# Mutating a nanobody against an actinomycete response regulator

The nanobody covers a patch of helices, strands and loops on its target, a two-component system response regulator from Actinomycetes. The surface mixes small hydrophobic side chains with charged ones. All structures and binding effects here are computed predictions, not experimental measurements.

Target sequence: MEAVSRRAAARATPPPTVVEIGDVRIDIQARQVHAGDELIPLTSKEFDVLAVLAVRHGAAVSRQQLMDEVWGDAYLAISRSLDVHVAQLRAKLRRPGLLTTIRNFGYRLGG

Starting nanobody: QVQLVESGGGSVQAGGSLRLSCAASGVIDSIKFMGWFRQAPGKQREFVAAIFVSDGGTYYADSVKGRFTITRDNAKNTMYLQMDSLKPEDTAVYYCNAEAEDEYPDDGSYWGQGTQVTVSS

Modelled complex:
């Protein structure tokens, strides 16, 4: 029972999502990001923001969707936290053009 | 484009104060917030403080809350960081940052050249 359940769970686990944009590699399951050969340490919230964008790379993601998925829907005042986290991601990843601001809407990873 | 020029860095003993300035020029009507980041040798550039253009709201990193104050003079398009109760761990190059809402040829993130702050014990 347990051995069969463990194997079944492993096979039913969706494949790990790894998103690559240029030399930036985002491993959603491992919660790791590399820029080139360098592992970039992120806070949990920084990674959550990056992951929401990475699953939808190439598409604009609204501020509301980002805030809902990363911080939940309880507090619209956290909009400043989103913008600061994106600025922090830009500062840590040092890849101009990787994170794009979409005026009056949200953000996009890649392009 | 937005151009940012920092000033006010220097050396101070622990417990002292410094005030940084950042003047913004160019296409500044799209700026959402201005802020400060810092980078110590061998470390990642990290957020320090931000001030939002629309309502003057501020946001601080936990490590500086209560010691640093960010303000903005809208008429001069100049942002200030008052740094009090400085500690040796505040030693870093401080970068002025502006984040724009518009998608220009750049990614909407603008940086100054940096100003050195050194806090000795």
């Amino acid at each position: 029972m347990e051995a069969v359940s463990r194997r079944a769970a492993a096979r039913a686990t969706p494949p790990p999502t790894v998103v690559e944009i240029g030399d930036v590699r985002i491993d959603i399951q491992a919660r790791q990001v590399h820029a080139g050969d360098e592992l970039i340490p992120l806070t949990s919230k920084e990674f959550d923001v990056l992951a929401v964008l990475a699953v939808r790379h190439g598409a604009a993601v609204s501020r509301q969707q980002l805030m809902d998925e990363v911080w939940g829907d309880a507090y619209l005042a956290i909009s400043r936290s989103l913008d600061v986290h994106v600025a922090q991601l830009r500062a840590k990843l040092r890849r101009p053009g990787l994170l794009t601001t979409i005026r009056n809407f949200g953000y996009r990873l890649g392009g | 484009q937005v151009q940012l020029v920092e000033s006010g860095g220097g050396s101070v003993q622990a417990g002292g104060s410094l005030r940084l300035s950042c003047a913004a020029s160019g296409v500044i009507d799209s700026i959402k917030f201005m802020g400060w980041f810092r980078q110590a040798p061998g470390k990642q550039r990290e957020f320090v403080a931000a001030i939002f253009v629309s309502d003057g709201g501020t946001y601080y990193a936990d490590s500086v809350k209560g010691r640093f104050t960010i303000t903005r003079d809208n008429a001069k398009n100049t942002m200030y960081l008052q740094m009090d109760s400085l500690k040796p761990e505040d030693t870093a190059v401080y970068y002025c940052n502006a984040e724009a809402e518009d998608e220009y040829p750049d990614d909407g993130s603008y940086w100054g050249q940096g100003t050195q702050v050194t806090v000795s014990s």

Numbering runs sequentially along each chain, without an antibody scheme. Residues belong to the nanobody unless marked as the target's. The baseline is the best design so far.

## E103D

Q: Should E103D be avoided?

A: No, it boosts predicted binding and becomes the baseline. In CDR3, Glu103 forms a salt bridge with target Arg108. The shorter Asp103 pairs with target Arg90 instead and hydrogen-bonds to target Thr101, suggesting a closer fit against that strand.

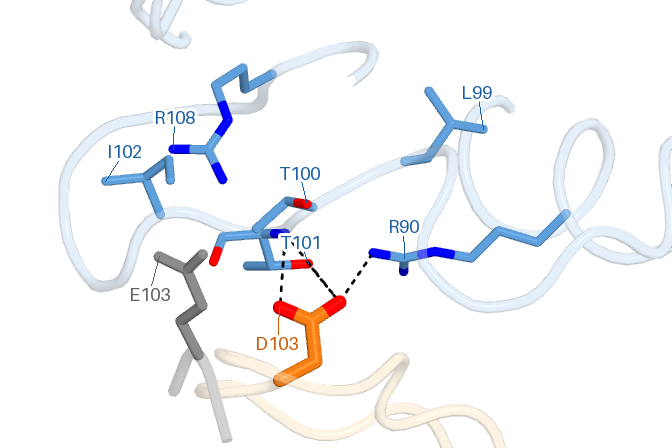
E103D (old side chain gray, new orange) near target Arg90, Thr101 and Arg108 (blue). The close-ups each come from a single predicted structure, whose polar contacts are dashed; the discussion ignores those that don't recur across predictions.

## E99M and E101D

Q: How does the design with E99M and E101D fare against the baseline?

A: It is predicted to fare far worse. In CDR3, Glu99 rests on target Ala87 and pairs with target Arg90, while Glu101 only grazes the surface. No reliable pose emerges. Losing the salt bridge is a plausible cause, but neither mutation is isolated.

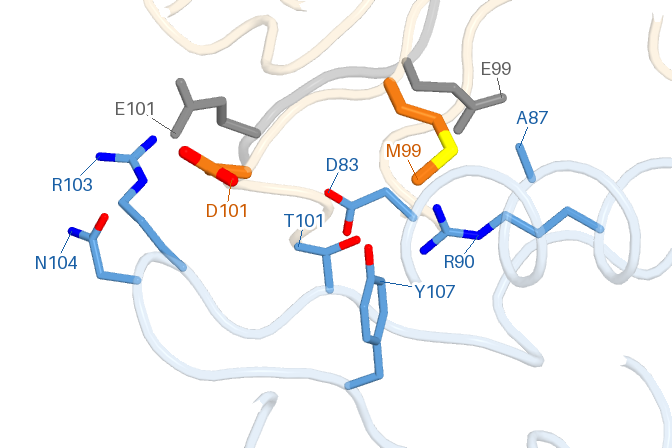
E99M and E101D near target Ala87, Arg90 and Arg103.

## D107N

Q: Does D107N favor binding or disfavor it?

A: Neither, the prediction suggests, so the baseline stays. This CDR3 residue keeps its contact with target Pro96 but loses its salt bridge to target Arg90. Glu99 and Asp103 also pair with that arginine, perhaps making this charge dispensable.

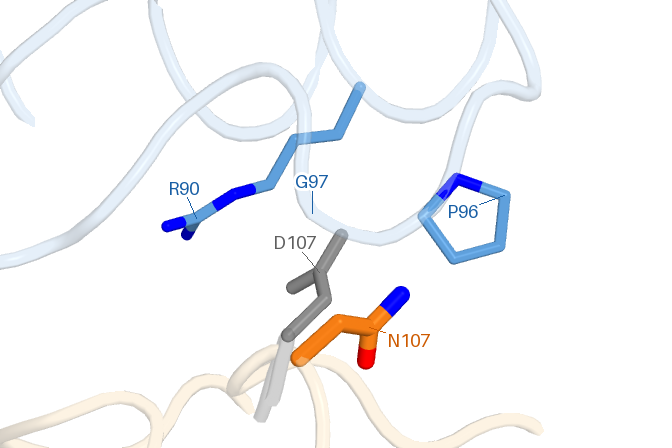
D107N near target Arg90, Pro96 and Gly97.

## Y59L and E99M

Q: Is it true that Y59L with E99M would leave binding unaffected?

A: No, predicted binding drops sharply. Leucine cannot keep the hydrogen bond from CDR2's Tyr59 to target Ser81, and methionine cannot keep Glu99's salt bridge. The pose is uncertain, and either loss could matter.

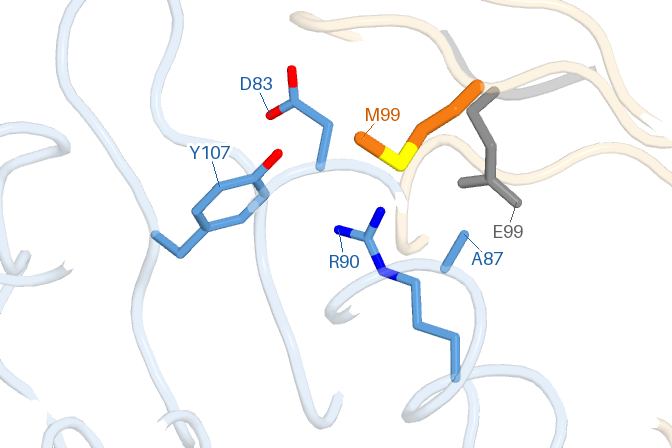
E99M near target Ala87 and Arg90.

## A50W

Q: Should A50W be avoided?

A: Yes, computed binding falls steeply. Ala50 in CDR2 just brushes target Val84. Tryptophan yields no dependable pose, probably because its large ring does not fit there.

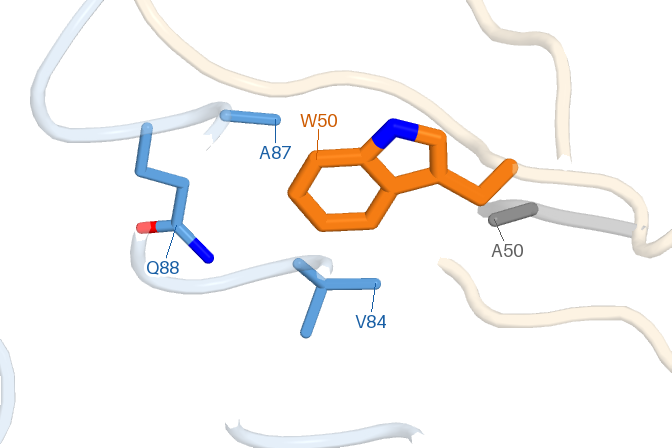
A50W near target Val84, Ala87 and Gln88.

## F52Y

Q: How does F52Y compare with the baseline?

A: It fares worse in the prediction. Phe52 in CDR2 lies against target Arg80 and Asp83. An added hydroxyl may be hard to accommodate, though the new pose is too uncertain to show why.

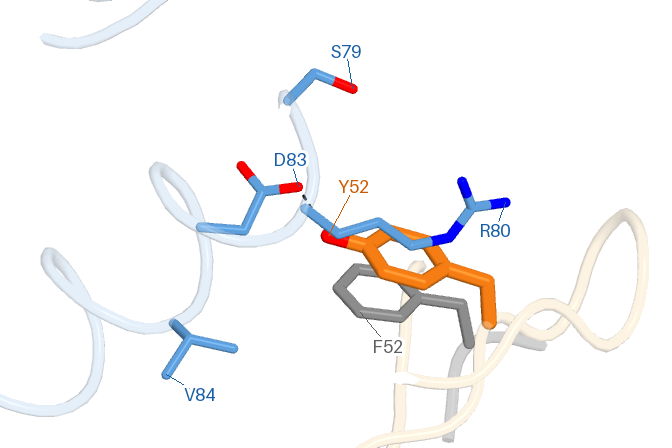
F52Y near target Arg80, Asp83 and Val84.

## E101D and D103E

Q: Do E101D and D103E together favor binding or disfavor it?

A: They are predicted to disfavor it. D103E reverses the mutation that brought hydrogen bonds to target Thr101, which may explain the decline. No clear pose emerges, and shortening Glu101 could also contribute.

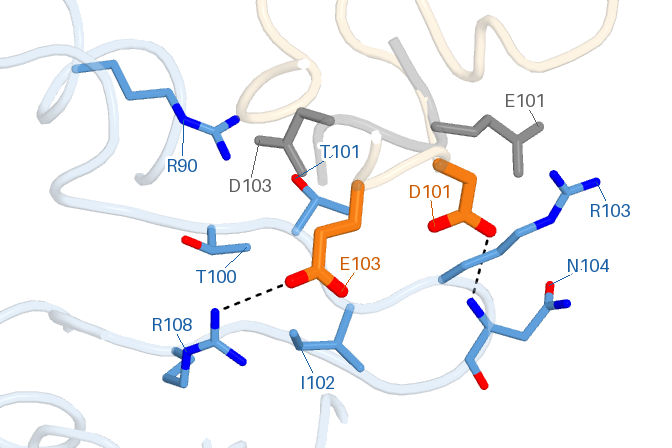
D103E and E101D near target Arg90, Thr101 and Arg103.

## Y59N and E99I

Q: Would Y59N with E99I leave binding unaffected?

A: No, a large drop is expected. Tyr59's ring, which covers target Ser81 and Val84, is removed along with Glu99's charge, and the pose is unresolved. Losing Glu99 again accompanies a steep decline, although it is never mutated alone.

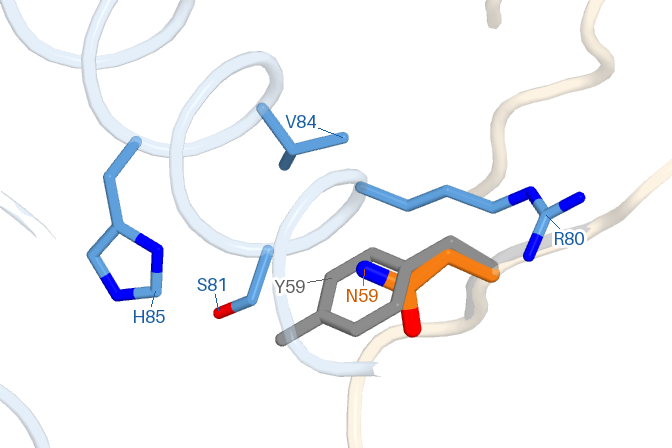
Y59N, overlaid on the baseline pose, near target Ser81 and Val84.

## F33V and D55N

Q: Should the combination of F33V and D55N be avoided?

A: Yes, modelled binding is much weaker. Phe33 in CDR1 sits against target Asp83 and Val84, while Asp55 in CDR2 pairs with target Arg80. No trustworthy pose results; reduced packing, lost charge or both may be responsible.

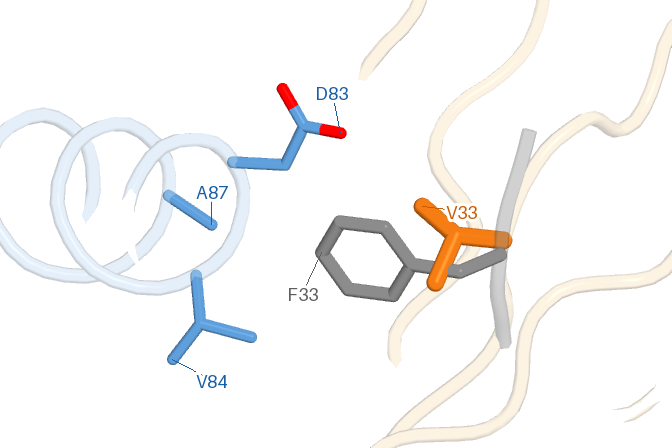
F33V, overlaid on the baseline pose, near target Asp83 and Val84.

## K32F and F33M

Q: How does the design with K32F and F33M fare?

A: It is predicted to fare far better, and both CDR1 mutations carry forward. Lys32 bonds with target Asp83 and Tyr107 but sits near the like charge of target Arg63. Phe32 still leans on target Asp83, Met33 keeps Phe33's partners, and Glu101 gains a salt bridge to target Arg63. Relieved repulsion may outweigh the losses, which include Asp103's salt bridge and Tyr59's hydrogen bond, but neither mutation can be credited alone.

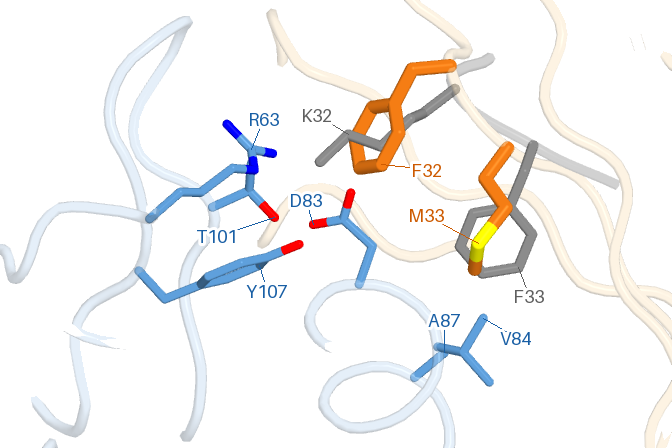
K32F and F33M near target Arg63, Asp83 and Val84.

## F52Y alongside Phe32 and Met33

Q: On this baseline, does F52Y favor binding or disfavor it?

A: It strongly disfavors predicted binding. Tyr52 gains hydrogen bonds to target Asp83 and the backbone of target Arg80, but loses Phe52's contact with target Val84. The new bonds may not repay the lost packing and the cost of stripping water from the hydroxyl.

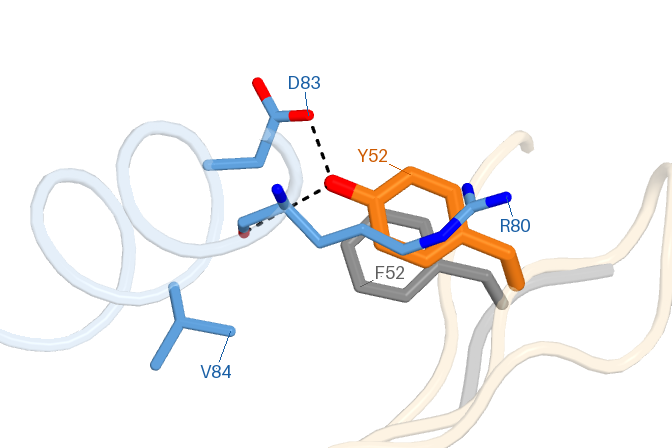
F52Y beside target Arg80, Asp83 and Val84.

## I28T and Y59E

Q: Is it true that I28T with Y59E would leave binding unaffected?

A: No, computed binding rises, and both join the baseline. Position 28 in CDR1 makes no lasting target contact before or after. Tyr59 touches target Arg80, whereas Glu59 also reaches target Val84. A negative charge near arginine plausibly helps, though no salt bridge appears and the mutations are not separated.

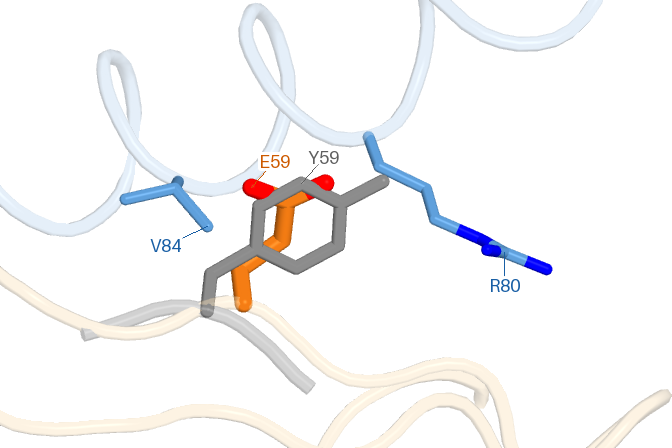
Y59E near target Arg80 and Val84.

## F32I and G57P

Q: Should F32I with G57P be avoided?

A: Yes, predicted binding drops heavily. Isoleucine removes the ring lying on target Asp83, while proline may distort CDR2 where Gly57 skims target Arg80. With no reliable pose, the cause stays open.

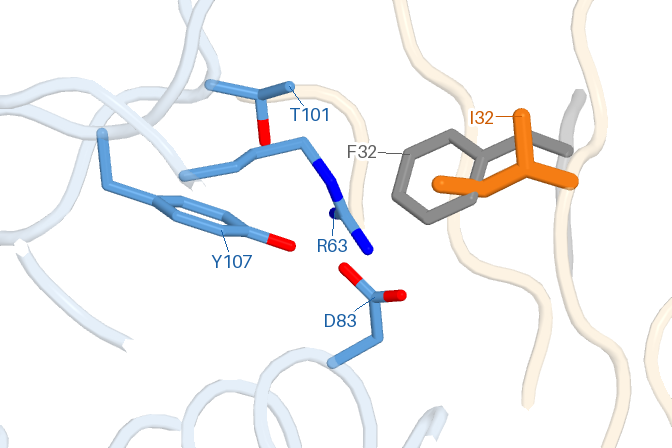
F32I near target Arg63, Asp83 and Tyr107.

## D55A

Q: How does D55A fare against the baseline?

A: Far worse, by prediction. Asp55 forms a salt bridge with target Arg80, whereas Ala55 holds no stable contact. This single mutation suggests that the charge pair matters.

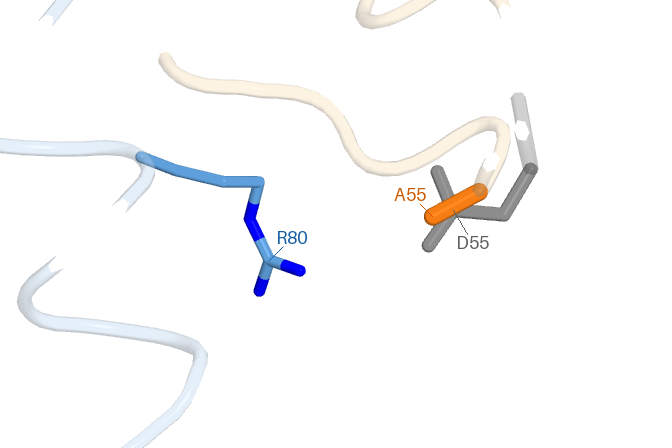
D55A near target Arg80.

## F32Y

Q: Does F32Y favor binding or disfavor it?

A: It disfavors modelled binding. Tyr32 stays against target Asp83, touches target Thr101 and hydrogen-bonds to target Tyr107. However, Glu101 loses its salt bridge to target Arg63, and Asp107 its backbone hydrogen bond to target Thr101. The local gain seems to cost more elsewhere.

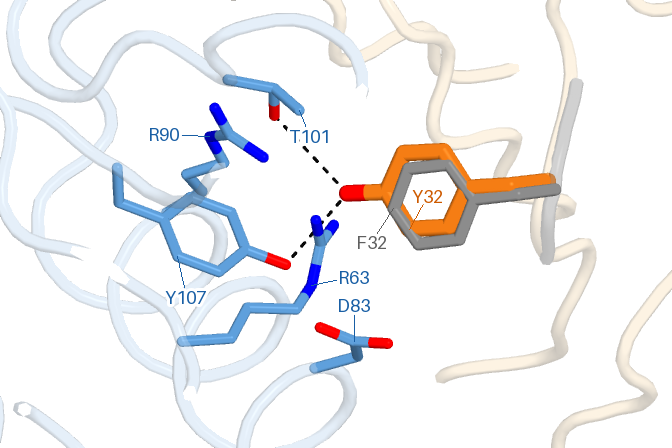
F32Y near target Arg63, Asp83, Thr101 and Tyr107.

## F32W

Q: Would F32W leave binding unaffected?

A: No, it is expected to weaken binding greatly. No convincing pose emerges, perhaps because tryptophan is too bulky for Phe32's place against target Asp83.

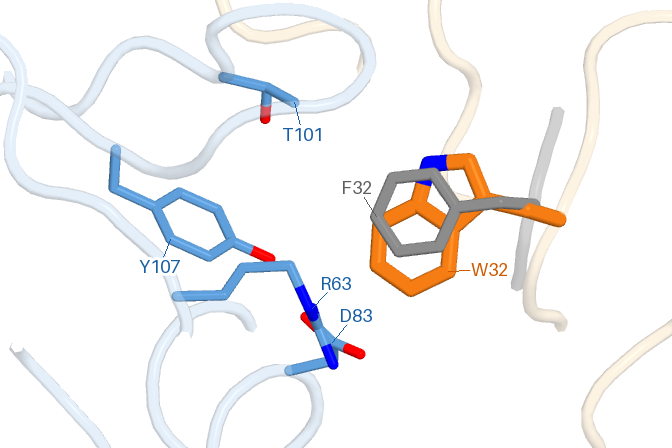
F32W near target Arg63, Asp83 and Tyr107.

## D103N

Q: Should D103N be avoided?

A: No, it improves predicted binding and is kept. In this baseline, Asp103 only grazes target Thr101 and Arg103. Asn103 hydrogen-bonds to the backbone of target Thr101, and neighboring Asp102 gains a salt bridge with target Arg103. An amide, which can both donate and accept hydrogen bonds, may suit this strand better.

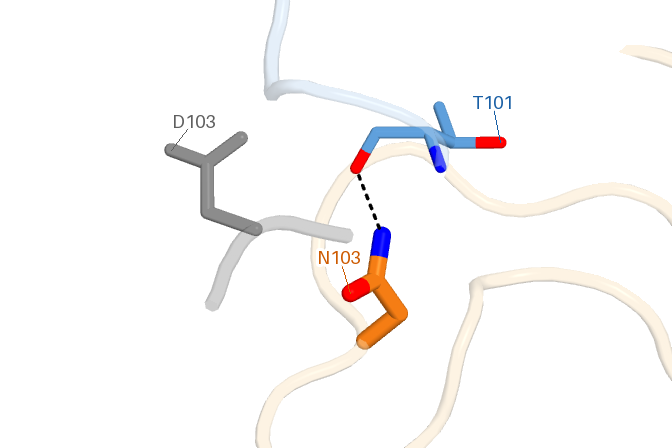
D103N near target Thr101, with the previous nanobody overlaid on the new pose.

## M33D and D107Q

Q: How does the design with M33D and D107Q fare?

A: It is computed to fare far worse. M33D puts a negative charge where methionine lies against target Asp83 and Val84, inviting repulsion. D107Q may disturb hydrogen bonds with target Arg90, Gly97 and Thr101. The pose is unsettled, and either mutation could be responsible.

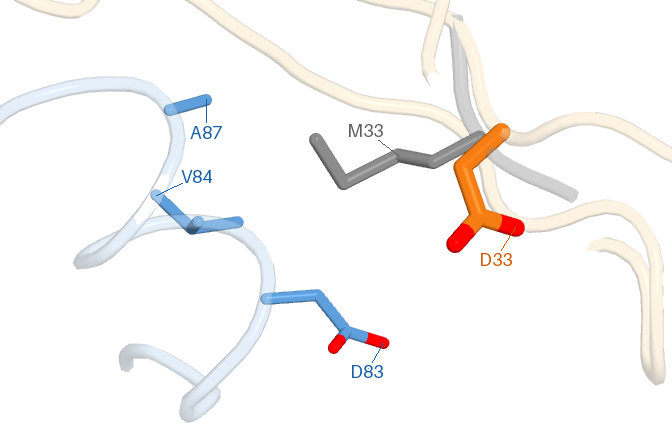
M33D, overlaid on the baseline pose, near target Asp83 and Val84.

## I28T, K32F, F33M, Y59E and E103N together

The best design carries these five mutations and is predicted to bind far better than the starting nanobody, with a confidently modelled interface.

Final sequence: QVQLVESGGGSVQAGGSLRLSCAASGVTDSIFMMGWFRQAPGKQREFVAAIFVSDGGTEYADSVKGRFTITRDNAKNTMYLQMDSLKPEDTAVYYCNAEAEDNYPDDGSYWGQGTQVTVSS

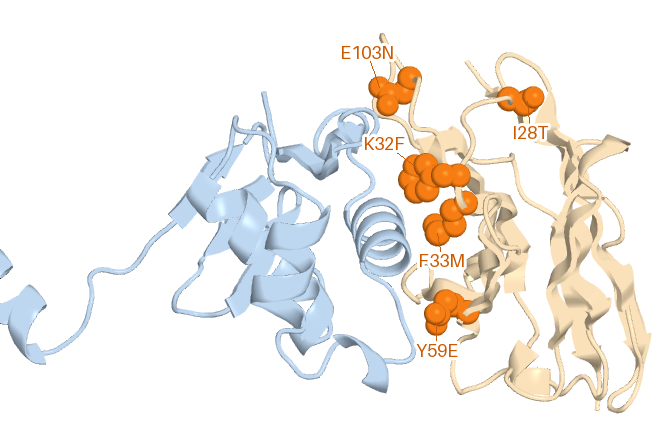
The final complex, with the target pale blue, the nanobody pale orange and mutated side chains as orange spheres.

## What this target wants

The predictions favor hydrophobic packing on the target's helical surface. Phe32, Met33 and Phe52 cover target Asp83 and Val84. Framework residues Phe37, Phe47 and Trp111, never varied here, extend that cover toward target Ala91.

Around this core, they favor acidic side chains facing arginines: Glu99 with target Arg90, Glu101 with target Arg63, Asp102 with target Arg103, and Asp55 and Glu59 near target Arg80. Asp55 has the most direct support, although its salt bridge is not among the final design's contacts. Position 103 does best with a short, neutral hydrogen-bonding side chain.

The predictions argue against tryptophan at 32 or 50, tyrosine at 32 or 52, and alanine at 55. Paired mutations also suggest avoiding a positive charge at 32, a negative charge at 33 and the loss of Glu99.